The starting design was a nanobody modelled against succinate dehydrogenase from Alphaproteobacteria, possibly just one domain of it. It sat on a mostly helical patch, using all three CDRs and part of its framework. All structures and outcomes here are model predictions, and none was measured in an experiment.

Target: MPVSRTKSLLAIATLALSGCVAGESMMQETTRSLARTAVNGAANHYLPGVNVSPYTDCVINNAQTGELMQLAQYASAGANGATQAWPVVRTIASRPEATQCLIQSLSATDLLKVGGASL

Starting nanobody: QVQLQESGGGLVQAGGSLRLSCAASGRTQNIIPMGWFRQAPGKEREFVAAIRWSDSSTNYADSVKGRFTISRDNAKNTVYLQMNSLKPEDTAVYYCAALAKSGLTRGESYWGQGTQVTVSS

Here is the predicted structure of the unmutated complex.
């Protein structure tokens, strides 16, 4: 009795539903990954010598969904990406929650560099 | 605003010592770190040492570790840089820097005007 073919059709339907949920999760993770790339690029350009990983974490974790999508677009913008991303990064970083994250996460050295390196 | 005043620079023989001071005045209540940078002629400004105000934790550039010590005096809002075993490559203008919480949101640090350190061979 070939019950396995009926199970295969159910498995395909299950994979389709899992694919939609997995596809949405992959899109959210892809968006955050691209946004992180854009923030890292902007931080490397405007804050040379800073350990960008904790800076980027504070920015990404305090970004709005629309800002993550904007930043993700700038990751694929090539050479102009850092310049386009920087104003969005500065807006996020100036929020009270992001500022507190930076104070807690950055070394004394990196805090001084963030405050004065490019200004 | 915060004003920073450096002192203690000068001319010293290689192997000698100097102690730099930086006094902060004005609105100093929200200083987060203070530190020192230096700039030799024709070179970019480089980090030397920093101290976090809340817990006195310190960071040093690799080129000065073991020779320089940063410290602070909370009663006077002053940081010090003790420079031992000085080398000719330590010759530079030394700048004090501070960051206040409001400066972090605006991307602004406060800087002194600098003090010259010259190490002769």
């Amino acid at each position: 009795m070939p019950v396995s073919r009926t199970k295969s059709l159910l498995a395909i339907a299950t994979l389709a539903l899992s694919g939609c949920v997995a596809g949405e999760s992959m899109m959210q993770e892809t968006t955050r990954s691209l946004a992180r790339t854009a923030v890292n690029g902007a931080a490397n350009h405007y804050l040379p010598g800073v350990n960008v990983s904790p800076y980027t974490d504070c920015v990404i974790n305090n970004a709005q969904t629309g800002e993550l999508m904007q930043l993700a677009q700038y990751a694929s913008a090539g050479a102009n990406g850092a310049t386009q991303a920087w104003p969005v990064v500065r807006t996020i970083a100036s929020r009270p929650e992001a500022t507190q994250c930076l104070i807690q996460s950055l070394s004394a050295t990196d805090l001084l560099k963030v405050g004065g390196a490019s200004l | 605003q915060v004003q920073l005043q450096e002192s203690g620079g000068g001319l010293v023989q290689a192997g000698g010592s100097l102690r730099l001071s930086c006094a902060a005045s004005g609105r100093t209540q929200n200083i987060i770190p203070m530190g020192w940078f230096r700039q030799a002629p024709g070179k970019e400004r480089e980090f030397v040492a920093a101290i976090r105000w809340s817990d006195s934790s310190t960071n040093y550039a690799d080129s000065v570790k073991g020779r320089f010590t940063i410290s602070r005096d909370n009663a006077k809002n002053t940081v010090y840089l003790q420079m031992n075993s000085l080398k000719p490559e330590d010759t530079a203008v030394y700048y004090c820097a501070a960051l206040a919480k409001s400066g972090l949101t605006r991307g602004e640090s406060y800087w002194g005007q600098g003090t010259q350190v010259t190490v002769s061979s």

Numbering is sequential along each chain, not by an antibody scheme. The nanobody's P33, F37, F47, A50 and L99 packed around the target's A108 to K113 stretch, while its R52, N59 and S109 hydrogen-bonded to the target's backbone. Every mutation below is in the nanobody, and the working design is the best one up to that point.

## Mutant 1: I32->V + G35->L

In CDR1, I32 packed on target I103, and G35 grazed target L112. The calculation strongly disfavored the pair, and no reliable pose emerged. Valine shortens a hydrophobic contact and leucine may crowd a tight spot, so either could have been responsible.

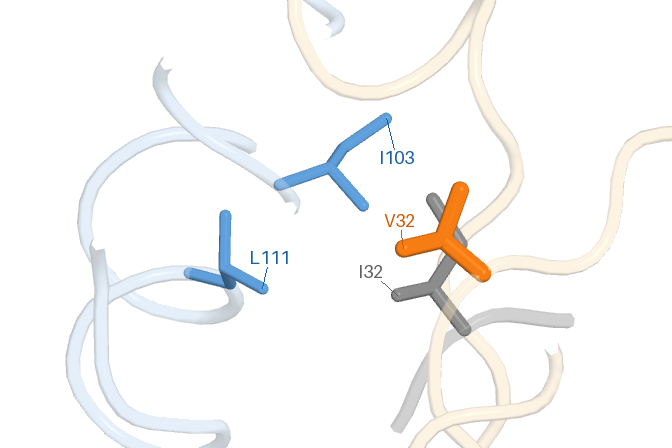
I32->V near target I103 and L111, with the old side chain gray, the new one orange and target residues blue. These views use one predicted model apiece and draw its polar contacts as dashes; the text counts only contacts that most of the models share.

## Mutant 2: G35->N + G107->P

G35 lay at the edge of target L112, and G107 in CDR3 brushed target G116 and L119. The modelled interface deteriorated sharply, leaving no dependable pose. Both mutations give up glycine's compactness and flexibility, which may have distorted the binding surface.

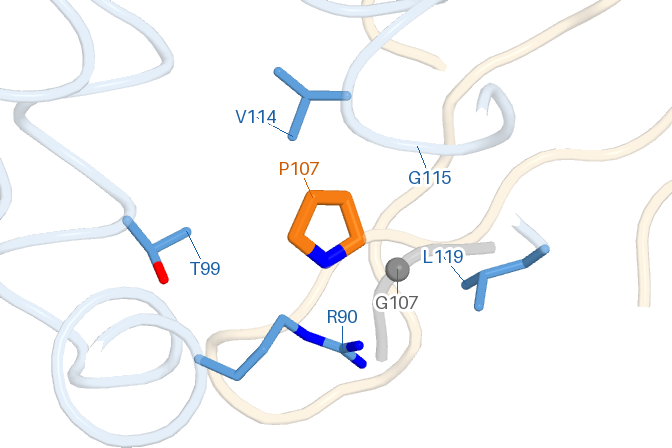
G107->P laid onto the earlier design's pose, near target T99, V114, G115 and L119.

## Mutant 3: I51->E

I51 in CDR2 made only glancing contact with target A108. The calculation was essentially indifferent, so the mutation was not kept. Glutamate touched A108 just as lightly, suggesting that this side chain contributes little to the interface. Elsewhere, R52, L104 and T105 gained packing on target A108, V114 and S94, respectively, without a net benefit.

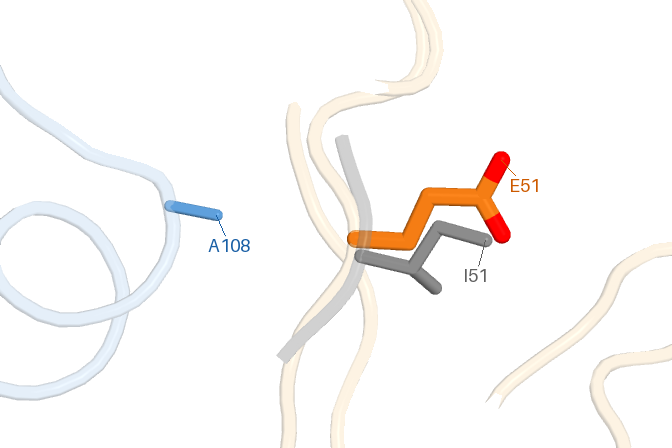
I51->E beside target A108.

## Mutant 4: G107->E + S109->D

G107 skimmed target G116 and L119, while S109 hydrogen-bonded to the backbone of G116. This mutant was disfavored and could not be placed with confidence. Two carboxylates may be costly to bury against such a largely uncharged stretch.

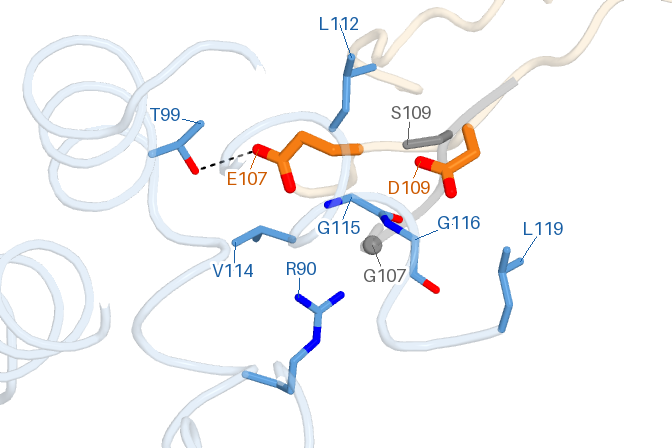
G107->E + S109->D near target R90, T99, G115, G116 and L119.

## Mutant 5: N59->L + G107->P

N59 in CDR2 hydrogen-bonded to target T109 and the backbone of A108, and also packed on T109. G107 had only its light contacts. The calculation came down heavily against the combination, with no trustworthy pose. Leucine cannot replace the amide's hydrogen bonds, though the proline could also have done the damage.

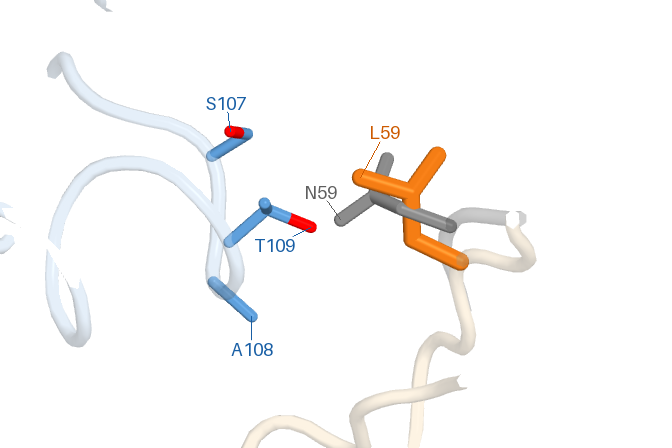
N59->L beside target S107, A108 and T109.

## Mutant 6: R52->Y + A97->F

R52 in CDR2 hydrogen-bonded to the backbone of target I103 and L106, and A97 at the base of CDR3 barely reached target L112. A large deterioration of the modelled interface followed, and the pose became uncertain. Tyrosine lacks arginine's reach and multiple donors, while phenylalanine may not fit in alanine's space.

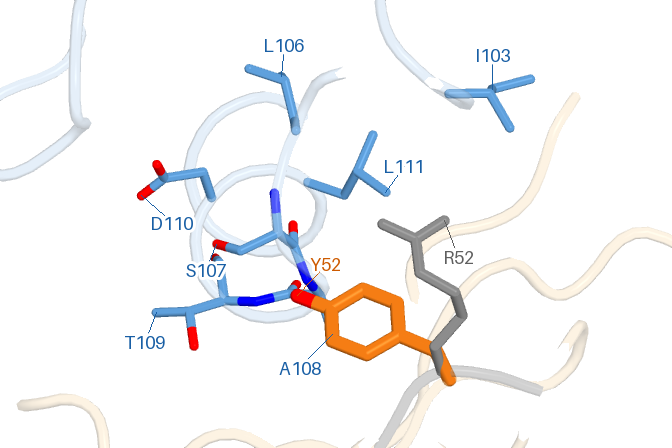
R52->Y laid onto the earlier design's pose, near target I103, L106 and A108.

## Mutant 7: T105->S + G107->L

Both CDR3 residues were loosely engaged, T105 with target S94 and T99, and G107 with target G116 and L119. The modelled interface improved, and this became the working design.

S105 packed on target P96 and hydrogen-bonded through its own backbone to T99, while L107 packed on target T99 and I103. Nanobody S109 lost its bond to target G116 and settled against G115. The loop seems to have seated more fully on the helix, plausibly helped by leucine covering nonpolar surface, although the two mutations were not tested separately.

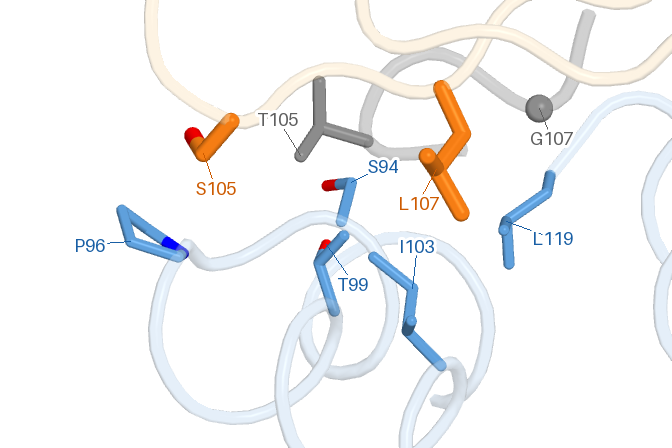
T105->S + G107->L, with the old binder laid onto the new pose, near target S94, P96, T99 and I103.

## Mutant 8: P33->A + S57->I

P33 in CDR1 packed on target A108, L111 and L112, whereas S57 in CDR2 had no lasting contact. The result was disfavored by the calculation. A33 no longer reached L111, I57 only grazed A108, and R52 lost its bond to the backbone of target I103. Proline's ring may both fill this patch and steady the neighboring loops.

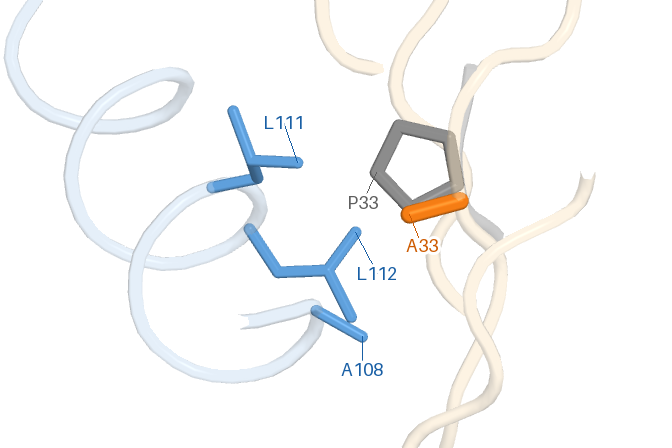
P33->A against target A108, L111 and L112.

## Mutant 9: L99->Y + S109->R

In CDR3, L99 packed on target L111, and S109 packed on target G115 and hydrogen-bonded to its backbone. The modelled interface deteriorated badly, and no convincing pose remained. Tyrosine may have been too bulky, or arginine poorly suited to lying against a glycine-rich helix end.

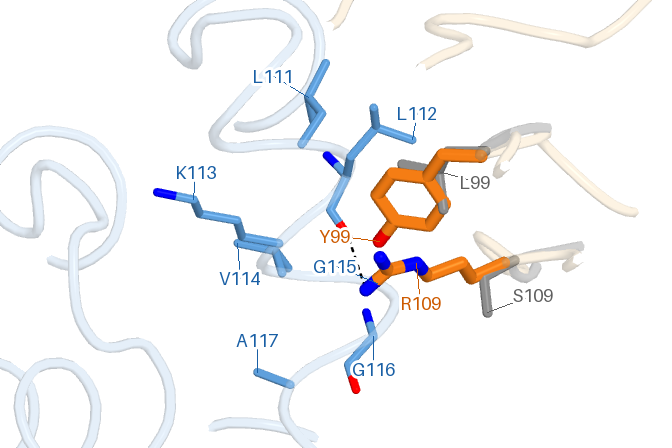
L99->Y + S109->R near target L111, L112, G115 and G116.

## Mutant 10: N59->P + S105->A

N59 hydrogen-bonded to target A108 and T109, and S105 packed on target P96 with a backbone bond to T99. The calculation strongly disfavored this mutant. P59 still packed on T109 and A105 on P96, but the hydrogen bonds at both positions vanished, which probably explains the drop. Since alanine retains the backbone groups, its lost bond suggests that the loop shifted.

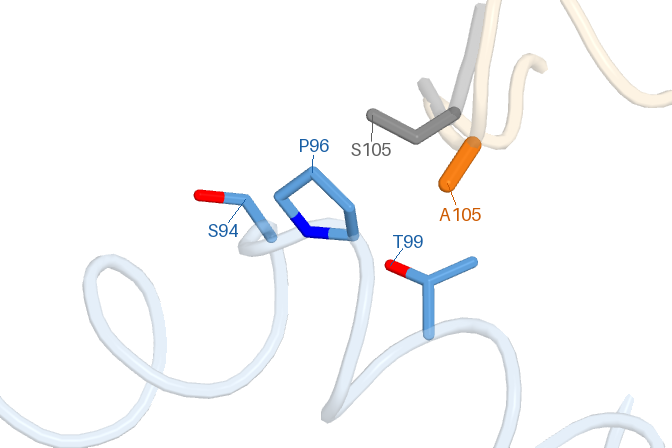
S105->A beside target S94, P96 and T99.

## Mutant 11: K101->R + S105->T

K101 in CDR3 now only brushed target Q100 and I103, while S105 engaged target P96 and T99. The modelled interface was about as good as before, and the working design stayed. R101 gained a hydrogen bond to Q100, and T105 kept serine's contacts. Either hydroxyl residue therefore seemed acceptable at 105, hinting that L107 mattered more in mutant 7.

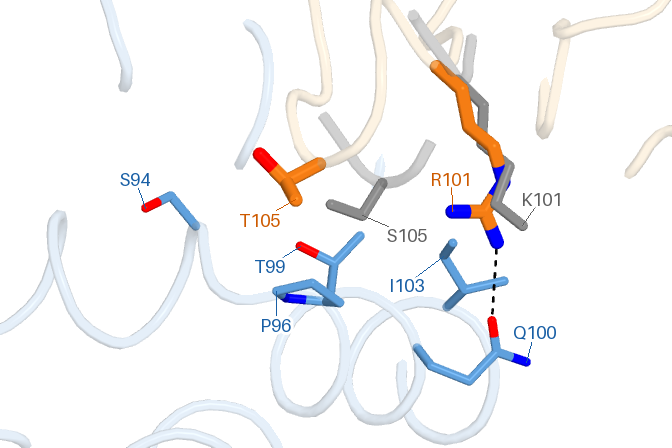
K101->R + S105->T near target P96, T99, Q100 and I103.

## Mutant 12: K101->L

K101 still sat loosely beside target Q100 and I103. The calculation favored the mutation, and it was carried forward. L101 packed on I103, and as the only change it earns the credit. Nonpolar contact apparently suited this spot better than lysine's charge or arginine's hydrogen bond.

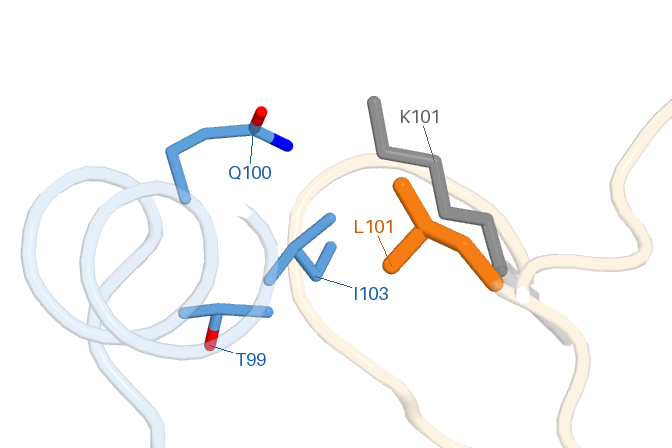
K101->L beside target T99, Q100 and I103.

## Mutant 13: P33->M + N59->Y

P33 rested on target A108, L111 and L112, and N59 hydrogen-bonded to target A108 and T109. The pair was heavily disfavored, with no credible pose. Larger side chains at two close-fitting positions may have pushed the helix away, besides sacrificing proline's rigidity and asparagine's bonds.

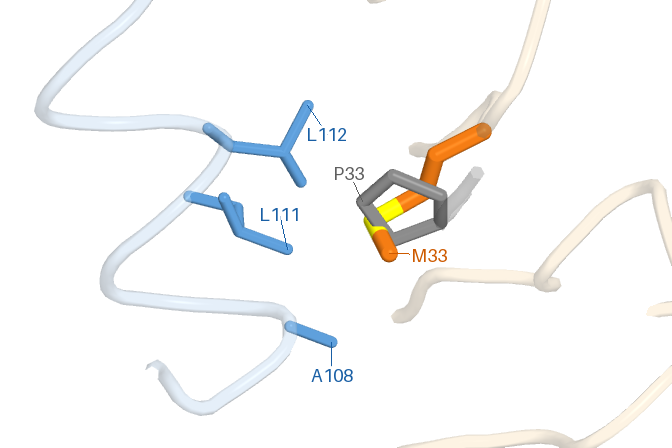
P33->M against target A108, L111 and L112.

## Mutant 14: A50->M

A50 in CDR2 packed on target A108. This mutation alone made the modelled interface deteriorate severely, and no firm pose was found. Two alanines facing each other imply a narrow gap, probably too narrow for methionine.

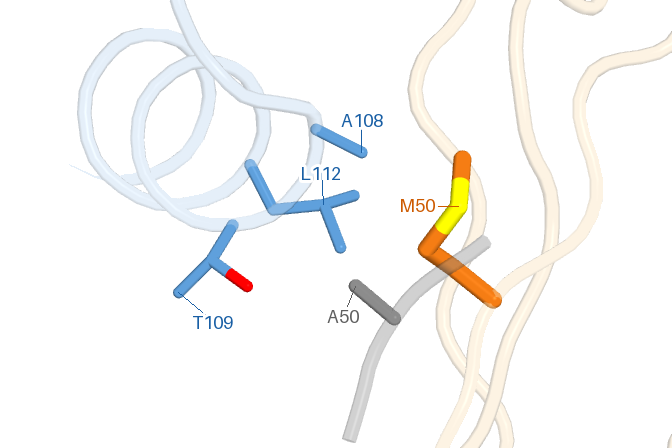
A50->M near target A108, T109 and L112.

## Mutant 15: A50->G + I51->F

A50 lay against target A108, which I51 only skimmed. The calculation disfavored the mutant by a wide margin. G50 lost that packing and merely grazed target L112, while F51 remained marginal. Position 50 may need just a methyl group, though phenylalanine could also have disturbed the nanobody's fold.

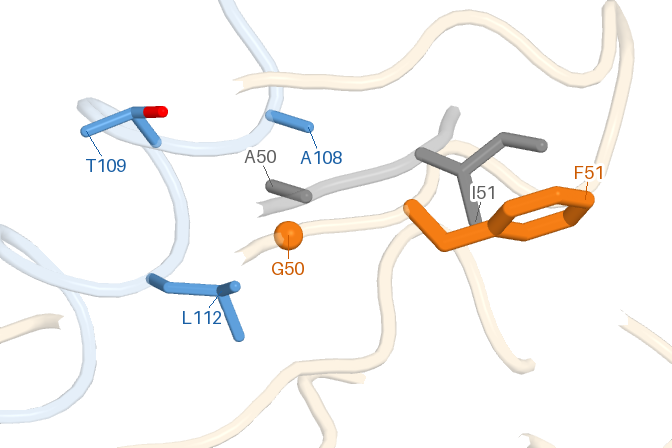
A50->G + I51->F near target A108, T109 and L112.

## Mutant 16: L99->V + L107->T

L99 packed on target L111, and L107 on target T99 and I103. Here the modelled interface deteriorated greatly. V99 met target L112 instead, T107 moved to target L119, and L101 lost its packing on I103. The shorter, beta-branched side chains apparently could not hold CDR3 against the same hydrophobic face.

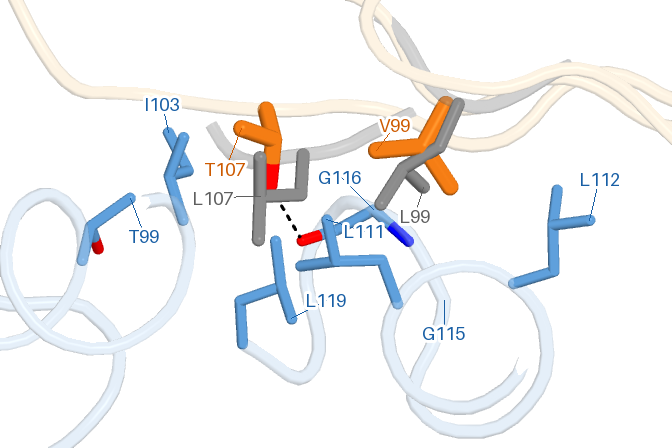
L99->V + L107->T near target T99, I103, L111, L112 and L119.

## Mutant 17: S56->G + S109->L

S56 in CDR2 had no persistent target contact, while S109 packed on target G115 and hydrogen-bonded to its backbone. The pair was favored by the calculation and became the working design. G56 stayed out of contact, and L109 packed on G115 without the hydrogen bond. Leucine may cover the surface that glycine leaves exposed better than a polar or charged residue, but G56 could have helped through loop shape.

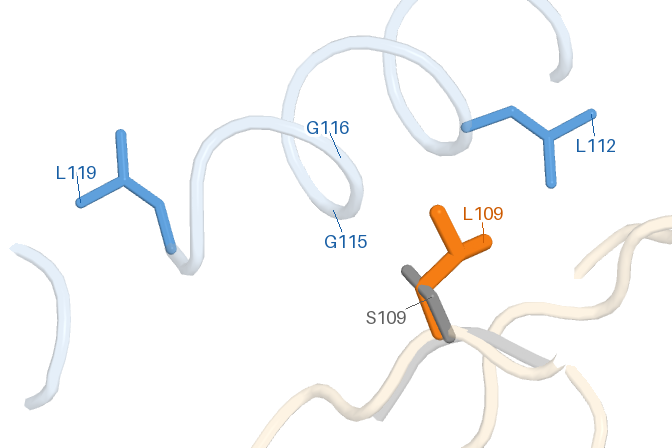
S109->L near target L112, G115, G116 and L119.

## What the target wants

Mutant 17 was the best design overall, strongly favored over the start and with a confidently predicted interface. It carried S56->G + K101->L + T105->S + G107->L + S109->L.

Final nanobody: QVQLQESGGGLVQAGGSLRLSCAASGRTQNIIPMGWFRQAPGKEREFVAAIRWSDGSTNYADSVKGRFTISRDNAKNTVYLQMNSLKPEDTAVYYCAALALSGLSRLELYWGQGTQVTVSS

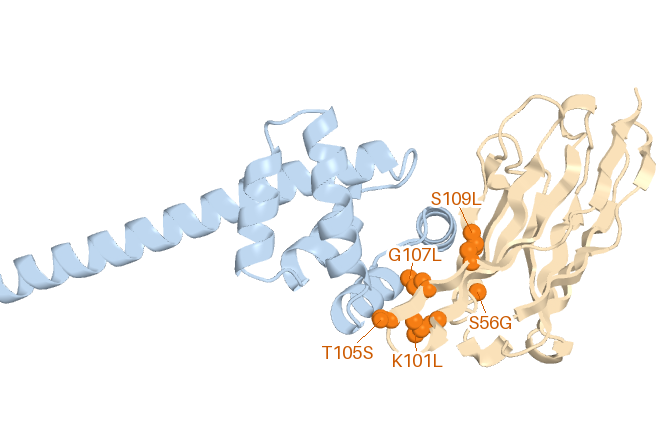
The whole final complex, with the target pale blue, the nanobody pale orange and side chains that differ from the start as orange spheres.

The predictions favor keeping a close fit around the target's A108 to K113 stretch: proline at nanobody position 33, alanine at 50, leucine at 99, and the untested framework residues F37 and F47. I32 covers target I103, while R52 and N59 supply hydrogen bonds to the target's backbone and T109.

In CDR3, they favor leucine at 107 against target T99 and I103, leucine at 109 against G115, and serine or threonine at 105 beside P96, where L104 also packed. Leucine was favored at 101 too, although its contact with I103 was not evident in the final model.

The calculations argue most directly against bulk at 50. Evidence from paired mutations also cautions against replacing G35, P33, R52 or N59, shortening the leucines at 99 and 107, placing proline at 107, or adding charge at 107 and 109. Overall, they favor a snug center held by hydrogen bonds, with medium-sized hydrophobic side chains along CDR3.